A phenylalanine on a strand of the target, just ahead of a loop proline, is the landmark of this binding site. The target is a DUF2442 domain-containing protein from Sutterellaceae, and the binder is a helical minibinder of 84 residues. Every structure and every effect on binding described here is computed, not measured.

Target sequence: MTNAIHFQRVTIHLKNGTNLGIDLQAEDPHKPDPQIAAFQNVLADPESQEKVFTFQGIRGVSWVRIKEVVAFDAVPLIFTPAEKEPAQTAQTK

Starting binder: SREEVERERERIMRRIERAESEEELERVKREARRVARKLLRQGEDRKAVFVALAIIYREEELIGEPYSPDELVAKMEAFFNARQ

Computed backbone of the complex, before any changes:
Amino acid sequence: MTNAIHFQRVTIHLKNGTNLGIDLQAEDPHKPDPQIAAFQNVLADPESQEKVFTFQGIRGVSWVRIKEVVAFDAVPLIFTPAEKEPAQTAQTK
Amino acid sequence: SREEVERERERIMRRIERAESEEELERVKREARRVARKLLRQGEDRKAVFVALAIIYREEELIGEPYSPDELVAKMEAFFNARQ
């Protein structure tokens, strides 16, 4: 297992044309965060349209009213902080 | 020491949260990068990434718009690759 950090950026597109960005910590890179499936379920539920959905993300809590959501995407991201090209950072100085 | 770096991390996280302008955040970012690099040397990669994310999230709050996924990755890379 490497130093790679896995997270998922959820971008929610709202009816007013603005967007909401939320990052979820992925414990298992092969499984989406359970909040994504929960969000999909309430989006599909006609009785939940007046409800607010709350995400517990890396930065904290974010919320959205379901009926204001036009679309969302969830993009898995992988980041390795040291990148593995150390030669230039260690040359001088 | 590990304890010193952890105190630095805690202090920098508070400074990031309190930054109210892009100018202030740029000054904080330089110190945040130094702390994140210390965390990397100690094997605390997750903590280092979260320092970088805190900077990026504060940027998004100040501009009022989230970065796209590609922009987010690019800013993470720039954070760790920049010189002080």

At the start, the binder meets the target mainly through helices 3 and 4. Each round makes one substitution in the best design so far and is judged against that design.

## Round 1: A54->S

The binder's A54, on helix 3, only grazes target R59. Would A54->S leave binding unaffected?

No, predicted binding drops, and alanine stays. The variant cannot be placed on the target with confidence, so there are no contacts to explain the loss.

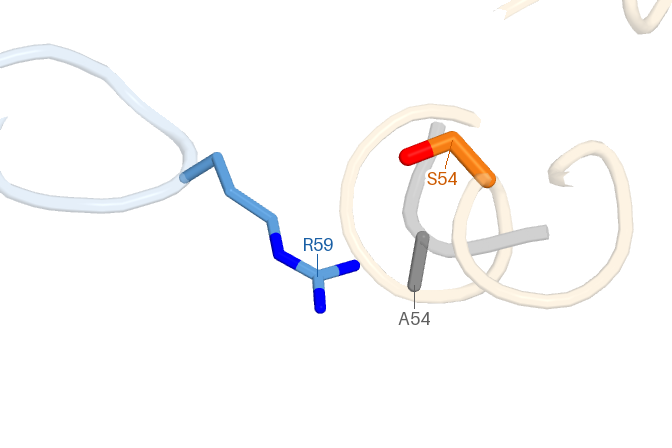
A54->S laid onto the earlier design's pose near target R59, with the old side chain gray, the new one orange and target residues blue. Dashes in these pictures mark polar contacts in a single prediction; the discussion ignores those that don't recur across predictions.

## Round 2: D45->H

On helix 3, binder D45 brushes target N3, I5 and P81. Does the D45->H variant gain or lose affinity?

It gains predicted affinity and becomes the best design so far. H45 rests against target N3 and P81, although binder V49 loses contact with target F79. The ring may fit this spot more closely, at least in this version of the binder.

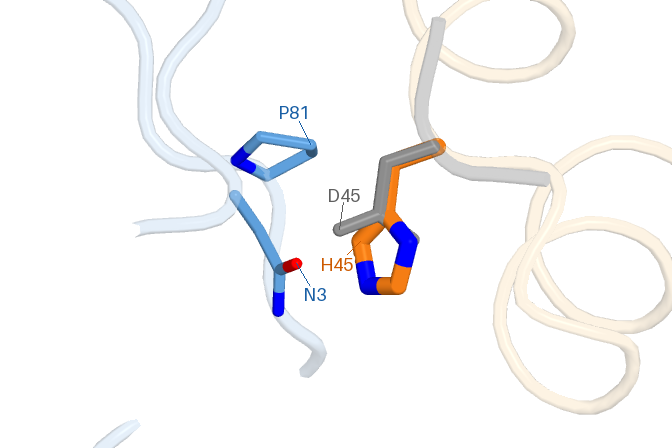
D45->H beside target N3 and P81.

## Round 3: R46->Q

Next along helix 3, binder R46 hydrogen-bonds to target Q25. Would R46->Q count as an affinity-maturing change?

Yes, computed affinity improves, and Q46 is carried forward with H45. Glutamine makes a hydrogen bond to Q25 too, so that contact alone does not explain the gain. A shorter, neutral side chain may do the same job with less flexibility to give up.

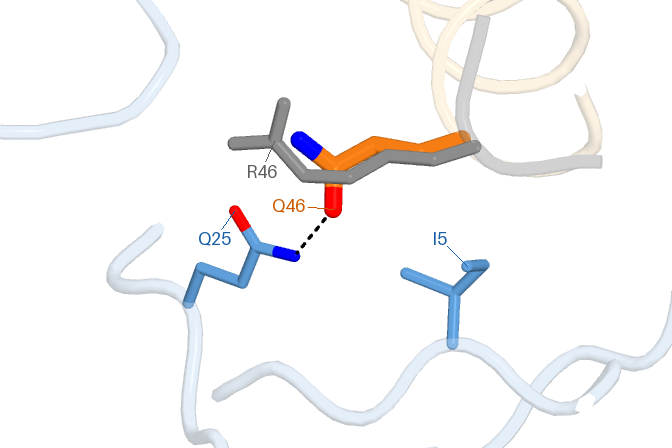
R46->Q with target I5 and Q25.

## Round 4: L40->F

Binder L40, on helix 2, lies against P81 and A82 in a target loop. Does L40->F make the binder less effective?

Yes, it is predicted to be far less effective, and leucine stays. F40 touches target P81 and E83, but binder H45 and V49 both lose P81, and binder E65 loses its hydrogen bond to target N19. The bulky ring probably disturbs how its neighbors gather around the proline.

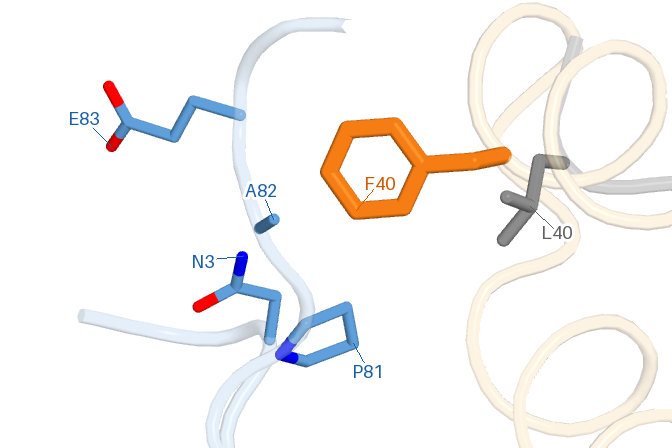
L40->F with target N3, P81, A82 and E83.

## Round 5: E60->W

From helix 3, binder E60 forms salt bridges with target R9 and R59. Is E60->W good or bad for binding?

Very bad, by prediction, so glutamate stays. No reliable bound arrangement emerges for the variant. Tryptophan removes the negative charge that suits the arginines and also adds bulk, and either change could be responsible.

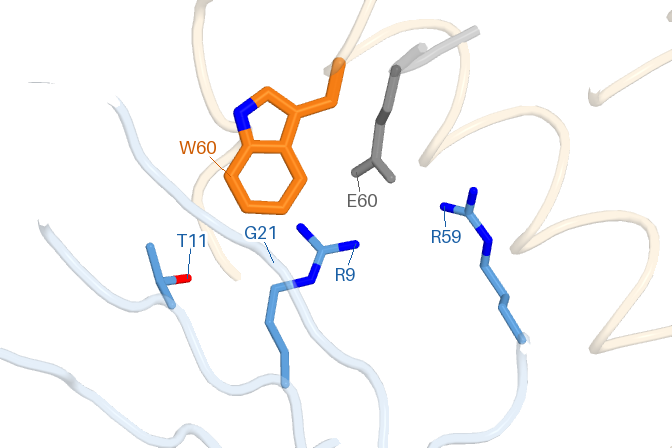
E60->W among target R9, T11, G21 and R59.

## Round 6: P66->S

Binder P66, in the loop between helices 3 and 4, sits against target N19 and G21. Is it true that P66->S leaves binding unaffected?

No, modelled binding falls, and proline is retained. Serine hydrogen-bonds to the backbone of target G21, while binder E65 loses its hydrogen bond to target N19. Proline restricts backbone motion, and its stiffness and packing may be worth more here than the new polar contact.

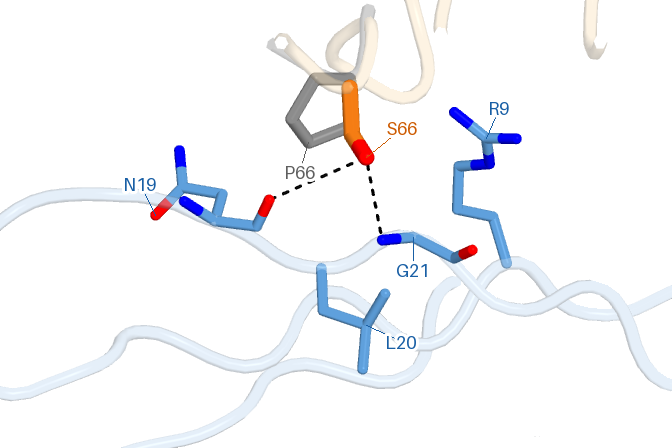
P66->S with target R9, N19, L20 and G21.

## Round 7: F80->I

On helix 4, binder F80 nestles against target F79 and P81, the landmark phenylalanine and its nearby proline. Does F80->I gain or lose affinity?

It loses a great deal of predicted affinity and is set aside. Isoleucine still touches both residues. Binder M76 even gains contact with target F7, and binder N81 hydrogen-bonds to the backbone of target A82. These contacts do not account for the loss, but a flat aromatic face may match the target's rings better than a branched side chain does.

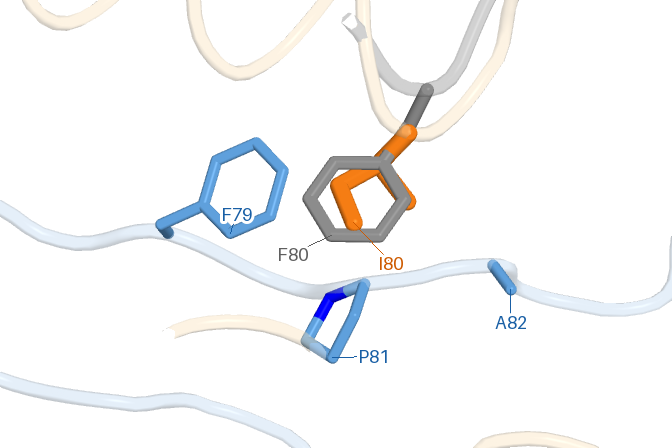
F80->I beside target F79, P81 and A82.

## Round 8: E65->N

The binder's loop residue E65 leans on target N19 and hydrogen-bonds to it. Would E65->N mature affinity?

No, computed affinity stays about flat, and E65 remains. Asparagine keeps the hydrogen bond but gives up the packing, which suggests that neither glutamate's charge nor its extra length matters much here.

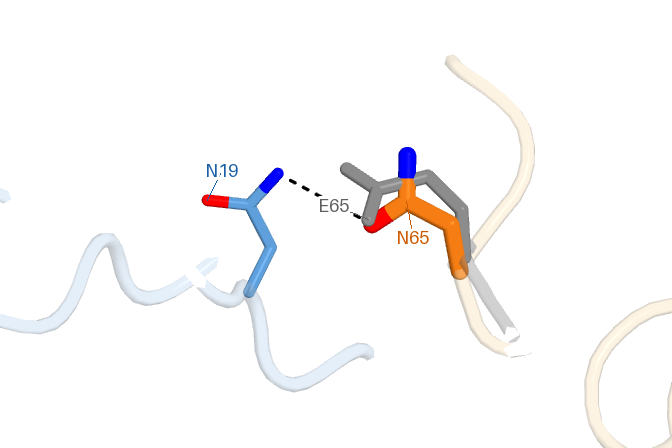
E65->N next to target N19.

## Round 9: E77->M

Binder E77, on helix 4, lies against target F79. Does E77->M render the binder less effective?

No, it is predicted to be about equally effective, so glutamate stays. Methionine only skims F79. A nonpolar side chain might seem a natural partner for the ring, but it apparently adds little without close packing.

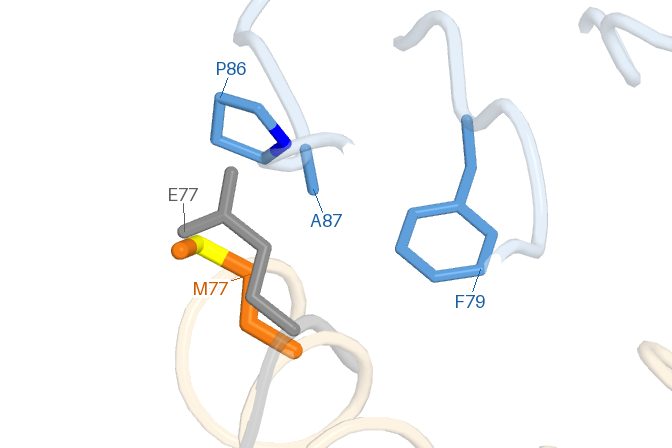
E77->M with target F79, P86 and A87.

## Round 10: M76->I

Binder M76, also on helix 4, presses against target F79. Is M76->I good or bad for binding?

Neither: predicted binding is about the same, and methionine stays. Isoleucine also contacts F79, so this looks like an even trade between hydrophobic side chains of similar size.

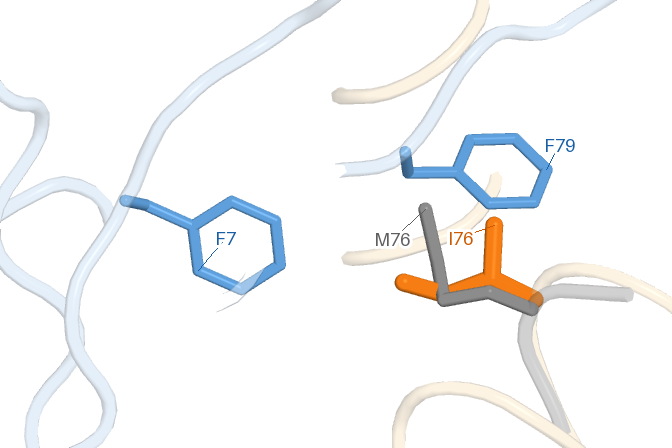
M76->I with target F7 and F79.

## Round 11: E60->Q

Binder E60 pairs its negative charge with target R9 and R59. Would E60->Q leave binding unaffected?

No, predicted binding drops steeply, and E60 is kept. As with tryptophan, the variant's position on the target is uncertain. Glutamine is nearly the size of glutamate but neutral, so this round points to lost charge as the likely problem with both substitutions.

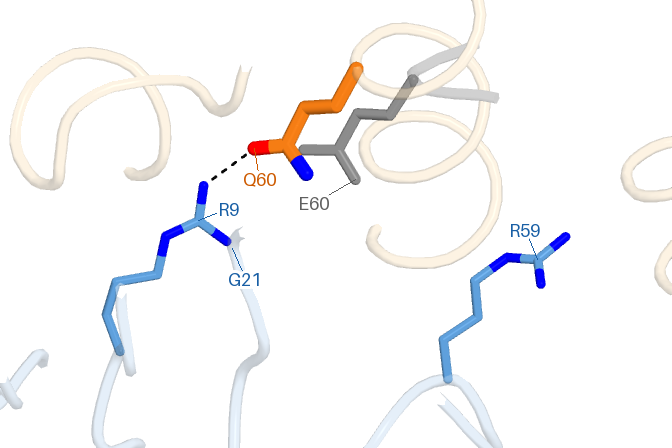
E60->Q near target R9, G21 and R59.

## Round 12: H45->K

Binder H45 rests on target N3 and P81. Does the H45->K variant gain or lose affinity?

It loses heavily in computed affinity, and histidine stays. Lysine keeps both partners and adds a hydrogen bond to N3, so the contacts leave the result unexplained. Its full positive charge or its long, flexible chain may be costly here.

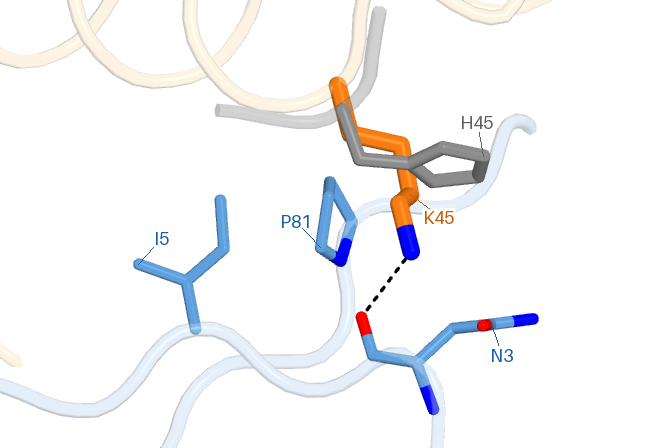
H45->K with target N3, I5 and P81.

## Round 13: H45->I

The starting point is again binder H45, against target N3 and P81. Would H45->I be an affinity-maturing change?

No, predicted affinity hardly moves, and H45 remains. Isoleucine holds on to P81 and trades N3 for target I5. Nonpolar contact there may make up for what is lost, so a ring does not appear essential.

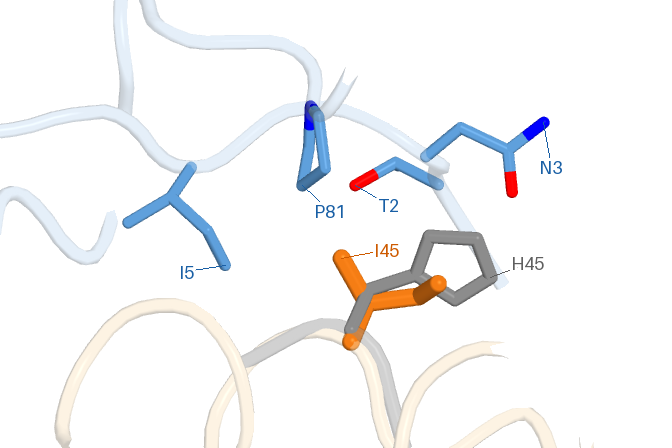
H45->I among target T2, N3, I5 and P81.

## Round 14: M76->L

Back on helix 4, binder M76 contacts target F79. Does M76->L make the binder less effective?

No, it is predicted to be more effective, and L76 joins H45 and Q46 in the best design so far. Leucine still meets F79, while binder L72 loses contact with target L77, so the contacts offer no clear cause. Leucine is less flexible than methionine and suits a helix better than isoleucine, which could explain why it helps where isoleucine does not.

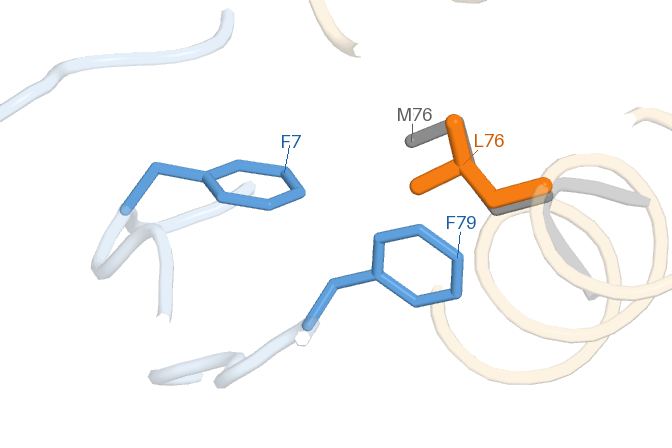
M76->L with target F7 and F79.

## Round 15: H45->D

Binder H45 still touches target N3 and P81. Is H45->D, a return to the starting residue, good or bad for binding?

Neither, as modelled binding is essentially unchanged, and histidine is retained. Aspartate now lies against target T2 and P81 and hydrogen-bonds to the backbone of N3, while binder Q46 loses contact with target I5. Histidine's advantage in round 2 seems to depend on context: with Q46 and L76 in the binder, aspartate may find a comparable fit.

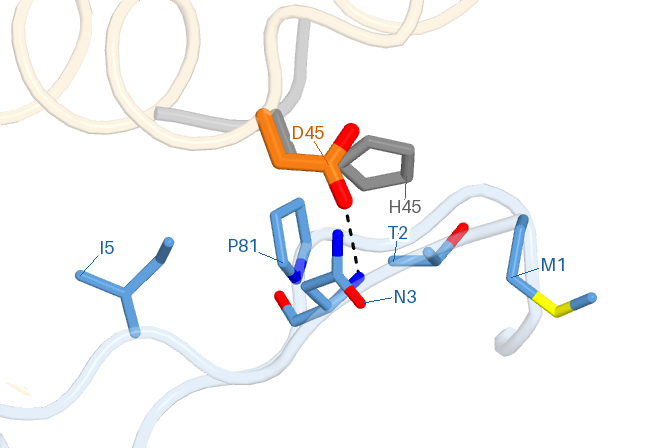
H45->D with target M1, T2, N3, I5 and P81.

## Round 16: L40->F

Binder L40 sits against target P81 and A82. Now that the binder carries L76, would L40->F leave binding unaffected?

No, predicted binding drops, though less sharply than in round 4, and leucine stays. F40 keeps both partners, but binder H45 again loses P81. Target E83 also loses its packing with binder R37 and its salt bridge with binder R41. Once more, the larger ring seems to be accommodated at its neighbors' expense.

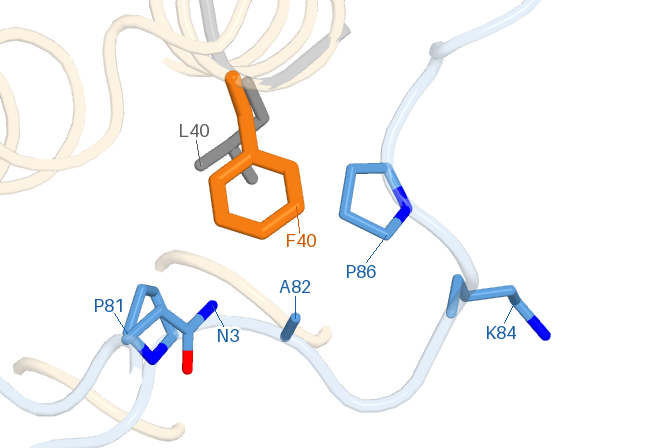
L40->F, with the old binder laid onto the new pose, near target N3, P81, A82, K84 and P86.

## Round 17: F50->V

Binder F50, on helix 3, leans against I58 in a target loop. Does F50->V gain or lose affinity?

It loses much of its predicted affinity, and phenylalanine stays. Valine still reaches I58, but binder Y57 loses both its contact with I58 and its backbone hydrogen bond to target R59. Binder Q46 also parts from target I5. The large ring probably helps seat this whole stretch of helix 3.

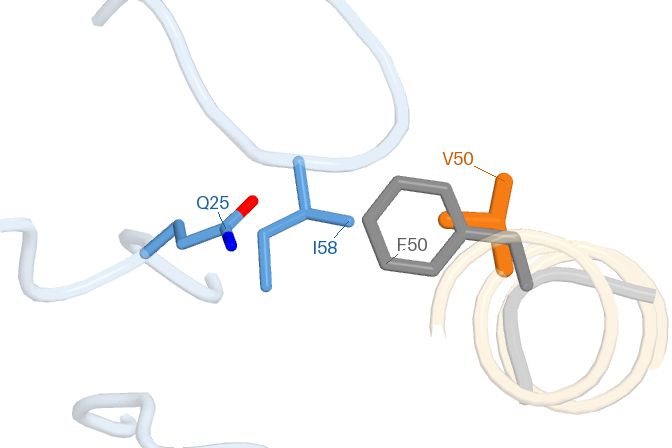
F50->V with target Q25 and I58.

## What this target wants

The best design overall comes from round 14 and carries D45->H, R46->Q and M76->L. It is predicted to bind far better than the starting design, and its interface is modelled with confidence.

Final binder: SREEVERERERIMRRIERAESEEELERVKREARRVARKLLRQGEHQKAVFVALAIIYREEELIGEPYSPDELVAKLEAFFNARQ

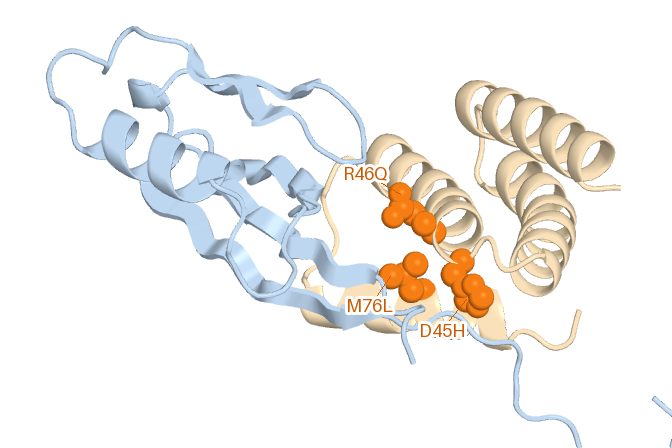
The whole final complex, with the target pale blue, the binder pale orange and the side chains that differ from the start as orange spheres.

The predictions favor a negative charge at binder position 60, facing target R9 and R59, and aromatic rings at binder positions 50 and 80, the first against target I58 and the second against target F79 and P81. Of the side chains tried, leucine does best at binder positions 40 and 76, glutamine at 46 and proline at 66. Binder V49, L53, Y57 and L72 also line the modelled interface, but no round tests them.

There is more latitude at binder positions 65 and 77, and at 45, where isoleucine or aspartate can match histidine in a suitable background. The predictions argue against lysine at 45, serine at 54 or 66, phenylalanine at 40, a neutral residue at 60, and smaller branched side chains at 50 or 80. Overall, they favor preserving the charge pairing and aromatic packing while refining the fit around them, since an added hydrogen bond does not by itself bring better predicted binding.